Scientist: The target is an HD/PDEase domain-containing protein from Caudoviricetes.

Target sequence: MLTNIARLVATQAHEGQFRKFNGEPYINHPERVSAWLAQFNVGELIEAGALCHDVLEDCDVSHNTLSLLVDMPVADLVQEVTNRTYPEGTPRIKKFWGNIVKLITASHQAQTLKCGDAYDNCKDVYEKDPVYGAQYIAEKFFLVCLFTRAQADVKQALLDLLNDIYHNRMTDEHRTYAWEYLGRLDAECPIEYRQLYEETSREARSLSRAGLVFGDHNGTATASV

Starting minibinder sequence: MSKRKMFIMAYLIIEGAILNGGKMLTFDEAIEYLKENGITDFTEEEVKKAYEFAKKIFDLKFN

Co-folded model of the target and the binder:
Amino acid sequence: MLTNIARLVATQAHEGQFRKFNGEPYINHPERVSAWLAQFNVGELIEAGALCHDVLEDCDVSHNTLSLLVDMPVADLVQEVTNRTYPEGTPRIKKFWGNIVKLITASHQAQTLKCGDAYDNCKDVYEKDPVYGAQYIAEKFFLVCLFTRAQADVKQALLDLLNDIYHNRMTDEHRTYAWEYLGRLDAECPIEYRQLYEETSREARSLSRAGLVFGDHNGTATASV
Amino acid sequence: MSKRKMFIMAYLIIEGAILNGGKMLTFDEAIEYLKENGITDFTEEEVKKAYEFAKKIFDLKFN
């Protein structure tokens, strides 16, 4: 029932919108994210949130409107995963850090949802645009490694995809670029976020058991957050 | 009609139904509620679209 309402609202909100990358109707992305997450028994709140997750960002719909049309828990979840806006010309790494601070403190539901969003966006990005894709994969790996509250099997399925792309699809040149970009993300953490970043990294490492990591072709590189 | 205007009209129609003892408004009642809330610049087609959308949402939420 909640997902039926969420689908109706999201479909109407995205009417006439198309994804630039492949030209498909925009609604297909939230539908795939919701359907993929449903396979992990994440619950109706996360599934509905996934259907609506771009509505506040992309559709001139307010939190109040989404709360009334769907319900407040879904609107709150969508708010948690909606990126902040930044002045034109803001460097990509700076925008990344502003948004990562929000997400690494977000709820279990928000972090789980964001894993599904990343999964759908990452499936073919490297093949379509290898330089941009290498950067994008590094960003999502960095982010997801900091998720301490996401549903474990969902997080692992995303990590498996990211590692497959990095190890089995990228050229050596693009793997080097992705690894170096990951290092830039770490090095360029703003001073005001550094304590939170260090604490979250410690917690994330203490929860890690046996995940694959970028740059570990020879078993000598350590995981960077 | 902009998506924002359509969503605002649907929001108000559902609000009106909640205030109407939880009973969905008739189309004419929806028009009157919109006018009472300062929304007067619309065509009949625009209100019909917003009303039908609001009715679908209302039925799913409360039935």
């Amino acid at each position: 029932m909640l997902t039926n309402i969420a689908r109706l609202v999201a479909t109407q909100a995205h009417e006439g919108q198309f994804r630039k990358f492949n030209g498909e109707p925009y609604i297909n992305h939230p539908e795939r994210v919701s359907a993929w997450l449903a396979q992990f028994n994440v619950g109706e709140l996360i599934e509905a949130g996934a259907l609506c997750h771009d509505v506040l960002e992309d559709c001139d719909v307010s939190h109040n409107t989404l709360s009334l049309l769907v319900d407040m828990p879904v609107a709150d979840l969508v708010q948690e995963v909606t990126n902040r806006t930044y002045p034109e010309g803001t460097p990509r790494i700076k925008k990344f850090w502003g948004n990562i601070v929000k997400l690494i403190t977000a709820s279990h539901q928000a972090q789980t949802l964001k894993c599904g969003d990343a999964y759908d966006n990452c499936k073919d990005v490297y093949e379509k645009d290898p330089v941009y894709g290498a950067q994008y994969i590094a960003e999502k790996f960095f982010l997801v490694c900091l998720f301490t509250r996401a549903q474990a099997d969902v997080k692992q399925a995303l990590l498996d995809l990211l590692n497959d792309i990095y190890h089995n699809r990228m050229t050596d040149e693009h793997r080097t670029y992705a690894w170096e970009y990951l290092g830039r993300l770490d090095a360029e953490c703003p001073i005001e976020y550094r304590q939170l970043y260090e604490e979250t990294s410690r917690e994330a490492r203490s929860l890690s058991r046996a995940g694959l990591v970028f740059g570990d072709h020879n078993g000598t590189a350590t995981a960077s957050v | 009609m902009s998506k924002r205007k359509m969503f605002i009209m649907a929001y108000l129609i559902i609000e009106g139904a909640i205030l109407n003892g939880g009973k969905m408004l008739t189309f004419d009642e929806a028009i009157e509620y919109l006018k009472e809330n300062g929304i007067t610049d619309f065509t009949e087609e625009e209100v019909k679209k917003a009303y039908e959308f609001a009715k679908k949402i209302f039925d799913l939420k409360f039935n």

Colleague: Every structure and binding outcome here is computed rather than measured.

Scientist: The first step is p.Arg4Lys. Binder Arg4, in helix 1, forms a salt bridge with target Asp60. What happens?

Colleague: Predicted binding is improved, so this becomes the running best. Lys4 still touches Asp60 but loses the salt bridge, leaving the gain unexplained.

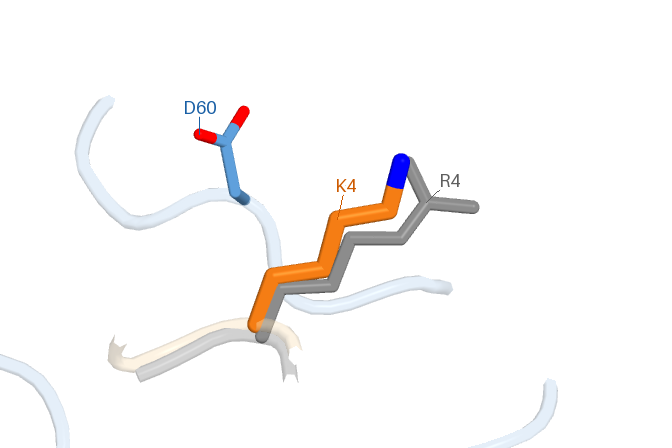
The p.Arg4Lys mutation beside target Asp60, with the old side chain gray, the new one orange and target residues blue. The close-ups each come from a single predicted structure, whose polar contacts are dashed; a bond that most other predictions lack is treated as absent in the text.

Scientist: And p.Lys61Arg, in helix 3? The lysine touches target Ile5 and hydrogen-bonds to the backbone of target Leu68 and Val70.

Colleague: It is predicted to impair binding greatly and is dropped. Arg61 keeps Ile5 and Leu68 but loses the Val70 bond, while helix 1 loses contacts too. The larger group may unsettle the fit.

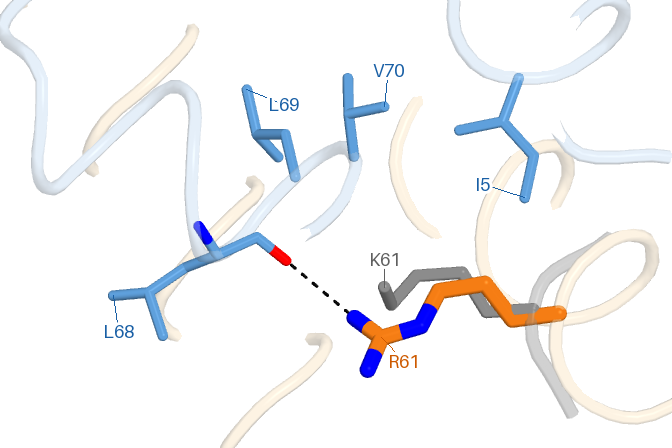
The p.Lys61Arg mutation with target Ile5, Leu68 and Val70.

Scientist: What about p.Lys3Phe? This helix 1 lysine rests against target Ala13 and hydrogen-bonds to the target backbone at Ala13 and Glu15.

Colleague: Predicted binding is sharply reduced, so Lys3 stays. Phenylalanine touches target Ala13, Cys59 and Val61, but its ring cannot donate those hydrogen bonds, which probably matters more.

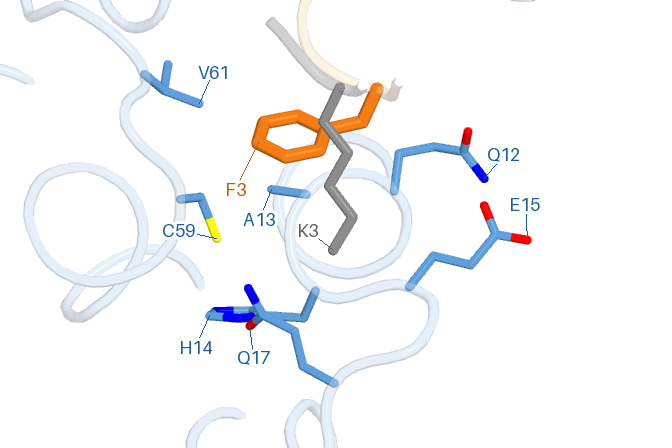
The p.Lys3Phe mutation with target Ala13, Glu15, Cys59 and Val61.

Scientist: Next is p.Met6Phe, where the helix 1 methionine lies against target Gln12.

Colleague: This is predicted to boost binding and joins the running best. Phe6 also meets Gln12, perhaps offering a broader, more rigid surface. The gain comes despite binder Lys49 losing its salt bridge to target Glu15.

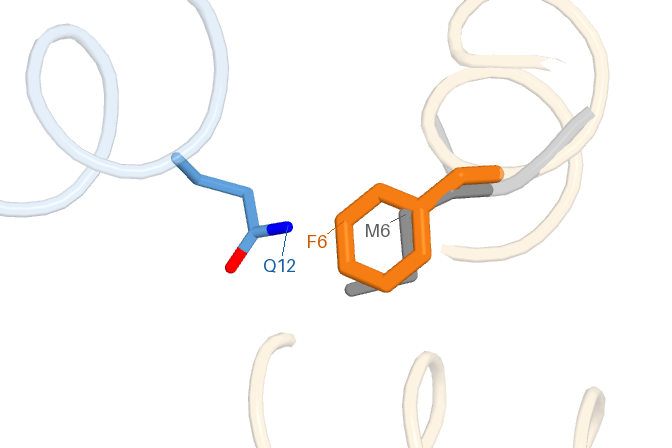
The p.Met6Phe mutation beside target Gln12.

Scientist: How does p.Tyr11Thr/p.Ile14Phe/p.Lys61Met fare? In helix 1, Tyr11 touches target Asn64, Thr65 and Leu68, and Ile14 touches Leu68. Lys61 supplies its backbone bonds.

Colleague: It is predicted to diminish binding and is set aside. Thr11 hydrogen-bonds to target Thr65 but loses Asn64, while Phe14 adds target Leu69. Met61 retains only target Ile5. Its missing bonds may contribute, though no mutation is isolated.

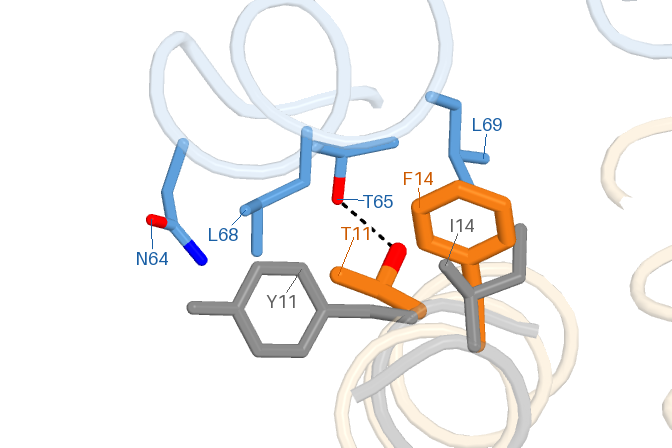
The p.Tyr11Thr/p.Ile14Phe mutations with target Asn64, Thr65, Leu68 and Leu69.

Scientist: And p.Phe7Tyr? That helix 1 ring sits among target Gln12, Ala13, Val61, Thr65 and Leu69.

Colleague: Predicted binding is greatly reduced, so Phe7 remains. Tyrosine keeps those neighbors and adds hydrogen bonds to the backbone of target Val9 and Ala13. Burying a hydroxyl may cost more in lost water and crowding than the bonds repay.

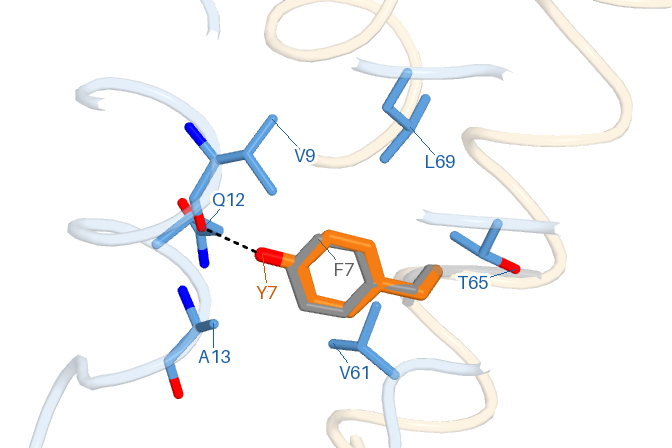
The p.Phe7Tyr mutation among target Val9, Gln12, Ala13, Val61, Thr65 and Leu69.

Scientist: What of p.Ile18Tyr, farther along helix 1, where isoleucine only grazes target Leu68?

Colleague: Predicted binding is essentially unchanged, and the running best stands. Tyr18 meets Leu68 more fully, but binder Lys61 loses target Ile5, possibly offsetting that.

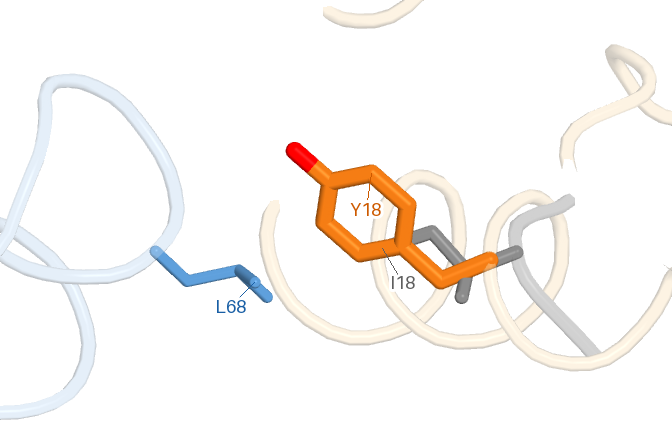
The p.Ile18Tyr mutation beside target Leu68.

Scientist: Now p.Phe53Tyr/p.Leu60Glu/p.Lys61Gln, all in helix 3. Phe53 contacts target Leu8, Val9 and Gln12; Leu60 contacts target Asn4, Ile5 and Leu8; Lys61 reaches target Ile5, Leu68 and Val70.

Colleague: Together they are predicted to impair binding severely, and none is kept. Tyr53 trades its nonpolar contacts with Leu8 and Val9 for a bond to the Leu8 backbone. Glu60 keeps only Ile5, and Gln61 bonds to the target backbone at Leu68 and Leu69. Polar groups probably suit this greasy patch poorly.

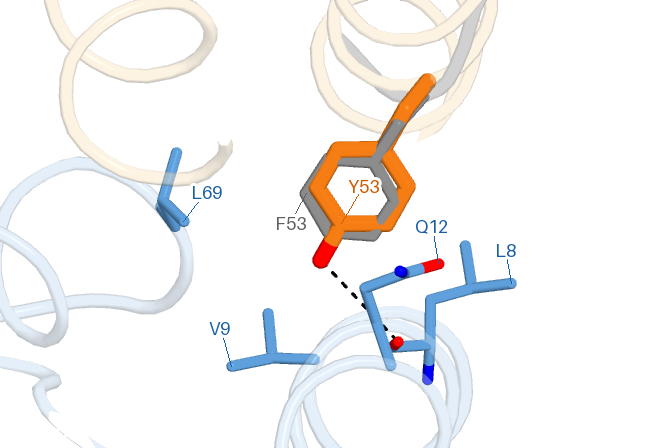
The p.Phe53Tyr mutation with target Leu8, Val9, Gln12 and Leu69.

Scientist: What about p.Lys3Phe/p.Ile14Met/p.Glu15Trp? Lys3 bonds to the target backbone, Ile14 touches target Leu68, and the binder's own Glu15, in helix 1, brushes that leucine.

Colleague: Predicted binding is reduced, so the set is dropped. Met14 adds target Leu69 and Trp15 leans on Leu68, but Phe3 merely touches target Glu15. The lost backbone bonds, including binder Lys61's to Leu68, may outweigh the added contact.

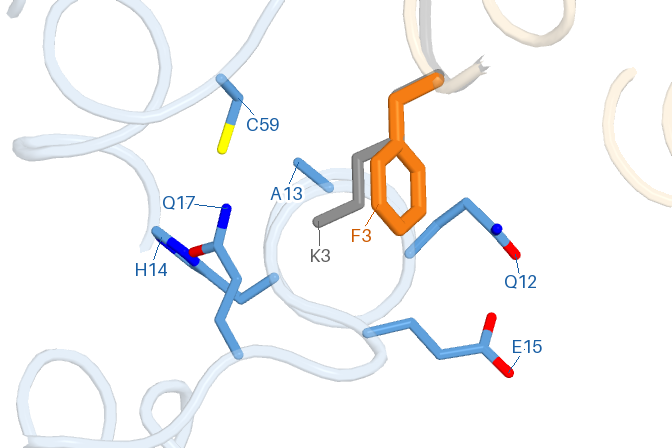
The p.Lys3Phe mutation with target Ala13 and Glu15.

Scientist: And p.Phe6Pro, replacing the ring against target Gln12?

Colleague: It is predicted to diminish binding greatly, so Phe6 stays. Proline makes no lasting target contact, and binder Lys3 loses its bond to target Ala13. Lacking a backbone amide hydrogen, proline may also distort the helix.

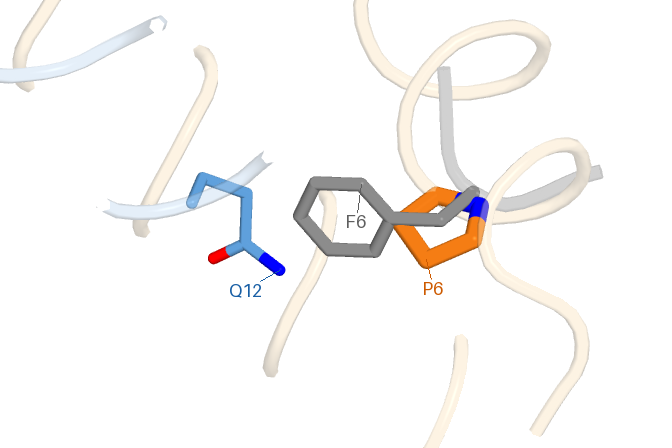
The p.Phe6Pro mutation beside target Gln12.

Scientist: Next, p.Lys3Asp/p.Phe53Met/p.Lys61Asp changes both backbone-bonding lysines and the ring against target Leu8, Val9 and Gln12.

Colleague: Predicted binding is sharply reduced, and the running best holds. The binder cannot be placed reliably, so its new contacts are unknown. Aspartate plausibly fails to replace lysine as a hydrogen-bond donor, but individual effects cannot be separated.

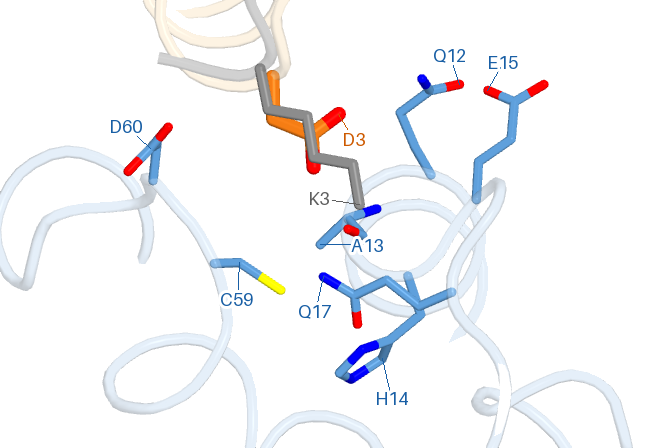
The p.Lys3Asp mutation with target Ala13, Glu15 and Asp60.

Scientist: What does p.Lys3Tyr do, where lysine bonds to target Ala13 and Glu15?

Colleague: It is predicted to impair binding and is not kept. Tyr3 bonds to the Glu15 backbone but loses Ala13, suggesting that a hydroxyl only partly replaces lysine's charged tip.

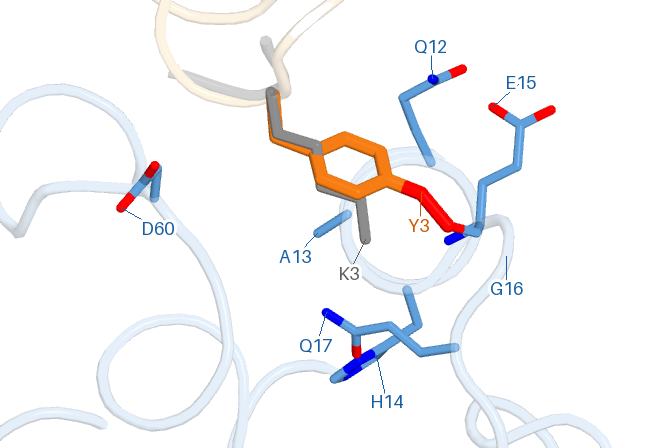
The p.Lys3Tyr mutation with target Ala13 and Glu15.

Scientist: How about p.Ile14Met/p.Ile39Phe/p.Ala50Val? Ile14 touches target Leu68, while Ile39, in a loop, and Ala50, in helix 3, have no consistent target contact.

Colleague: This step is predicted to improve binding, and all three enter the running best. Met14 spans target Leu68 and Leu69, which may help. Phe39 and Val50 still lack consistent target contact but could affect the binder's fold, so the credit cannot be assigned.

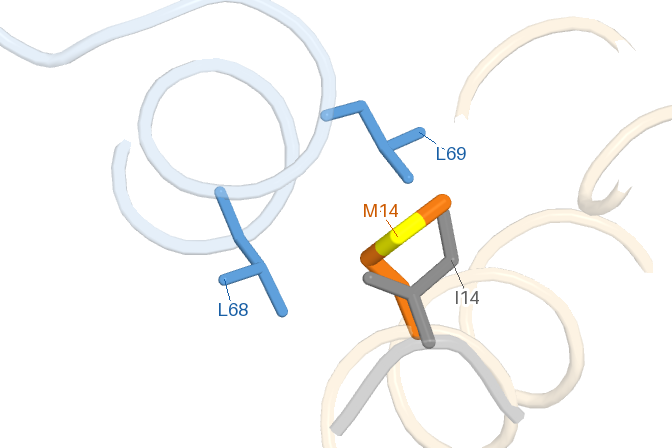
The p.Ile14Met mutation with target Leu68 and Leu69.

Scientist: And p.Lys3Arg/p.Phe6Tyr/p.Ile18Tyr? Lys3 bonds to target Ala13 and Glu15, Phe6 meets target Gln12, and Ile18 skims target Leu68.

Colleague: Predicted binding is about the same, so none carries forward. Arg3 preserves the backbone bonds and also reaches target Gln17 and Cys59. Tyr6 adds a hydrogen bond to Gln12, and Tyr18 rests on Leu68. The extra contacts bring no evident net benefit.

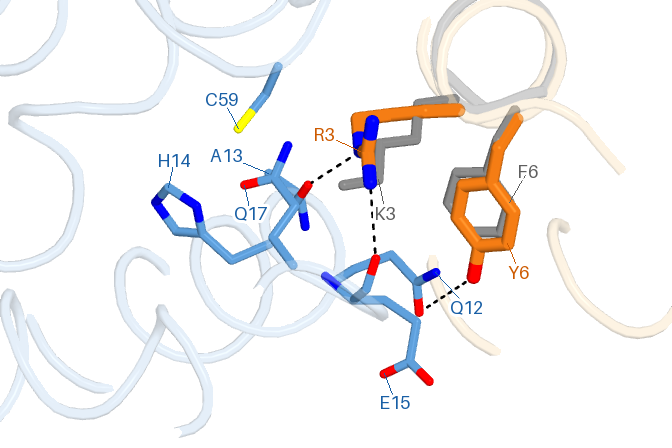
The p.Lys3Arg/p.Phe6Tyr mutations with target Gln12, Ala13, Glu15, Gln17 and Cys59.

Scientist: What about p.Met14Arg, where methionine covers target Leu68 and Leu69?

Colleague: It is predicted to diminish binding greatly, so Met14 remains. Arginine exchanges that coverage for a bond to the Leu68 backbone, and binder Tyr11 loses target Asn64 and Thr65. A charge probably fits poorly against these leucines.

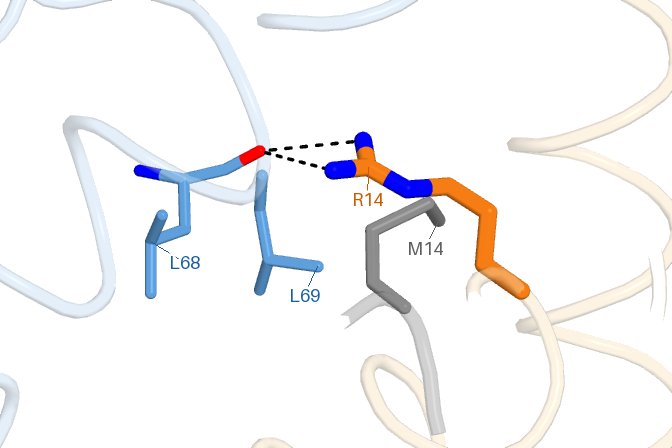
The p.Met14Arg mutation with target Leu68 and Leu69.

Scientist: And p.Lys3Arg/p.Phe6Leu/p.Tyr11His? Lys3 bonds to the target backbone, Phe6 touches target Gln12, and Tyr11 lies along target Asn64, Thr65 and Leu68.

Colleague: Predicted binding is roughly unchanged, leaving the running best in place. Arg3 again keeps the bonds, Leu6 holds Gln12, and His11 retains tyrosine's neighbors while hydrogen-bonding to Thr65. Preserving each role may explain the tolerance.

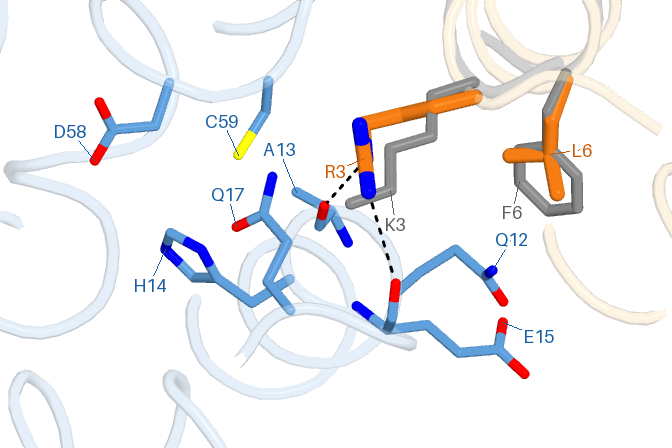
The p.Lys3Arg/p.Phe6Leu mutations with target Gln12, Ala13, Glu15, Gln17 and Cys59.

Scientist: Which design is best overall?

Colleague: The one carrying p.Arg4Lys/p.Met6Phe/p.Ile14Met/p.Ile39Phe/p.Ala50Val. Its predicted binding is greatly improved over the start, and its interface is modeled with confidence.

Its sequence: MSKKKFFIMAYLIMEGAILNGGKMLTFDEAIEYLKENGFTDFTEEEVKKVYEFAKKIFDLKFN

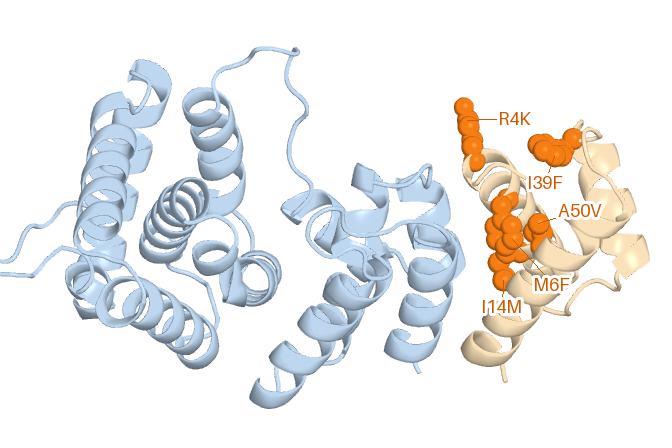
The whole final complex, with the target pale blue, the binder pale orange and side chains that differ from the start as orange spheres.

Scientist: So what does this target want from a binder?

Colleague: The predictions favor a nonpolar face flanked by hydrogen-bond donors. On binder helix 1, Phe7 sits between target Ala13, Val61 and Leu69, Phe6 covers target Gln12, and Tyr11 and Met14 lie along the target helix bearing Leu68. On binder helix 3, Phe53, Ile57 and Leu60 cover the patch around target Ile5, Leu8 and Val9.

At the edges, they favor binder Lys3 bonding to the backbone of target Ala13 and Glu15, and binder Lys61 to that of target Val70. Lysine is also preferred over arginine at binder position 4. Within combinations, the binder tolerates Arg3, Tyr6 or Leu6, and His11.

They argue against aromatic rings at binder position 3, proline at 6, tyrosine at 7, arginine at 14 or 61, and probably a more polar face on helix 3. An added hydrogen bond is not enough to improve predicted binding when the side chain otherwise suits its surroundings poorly.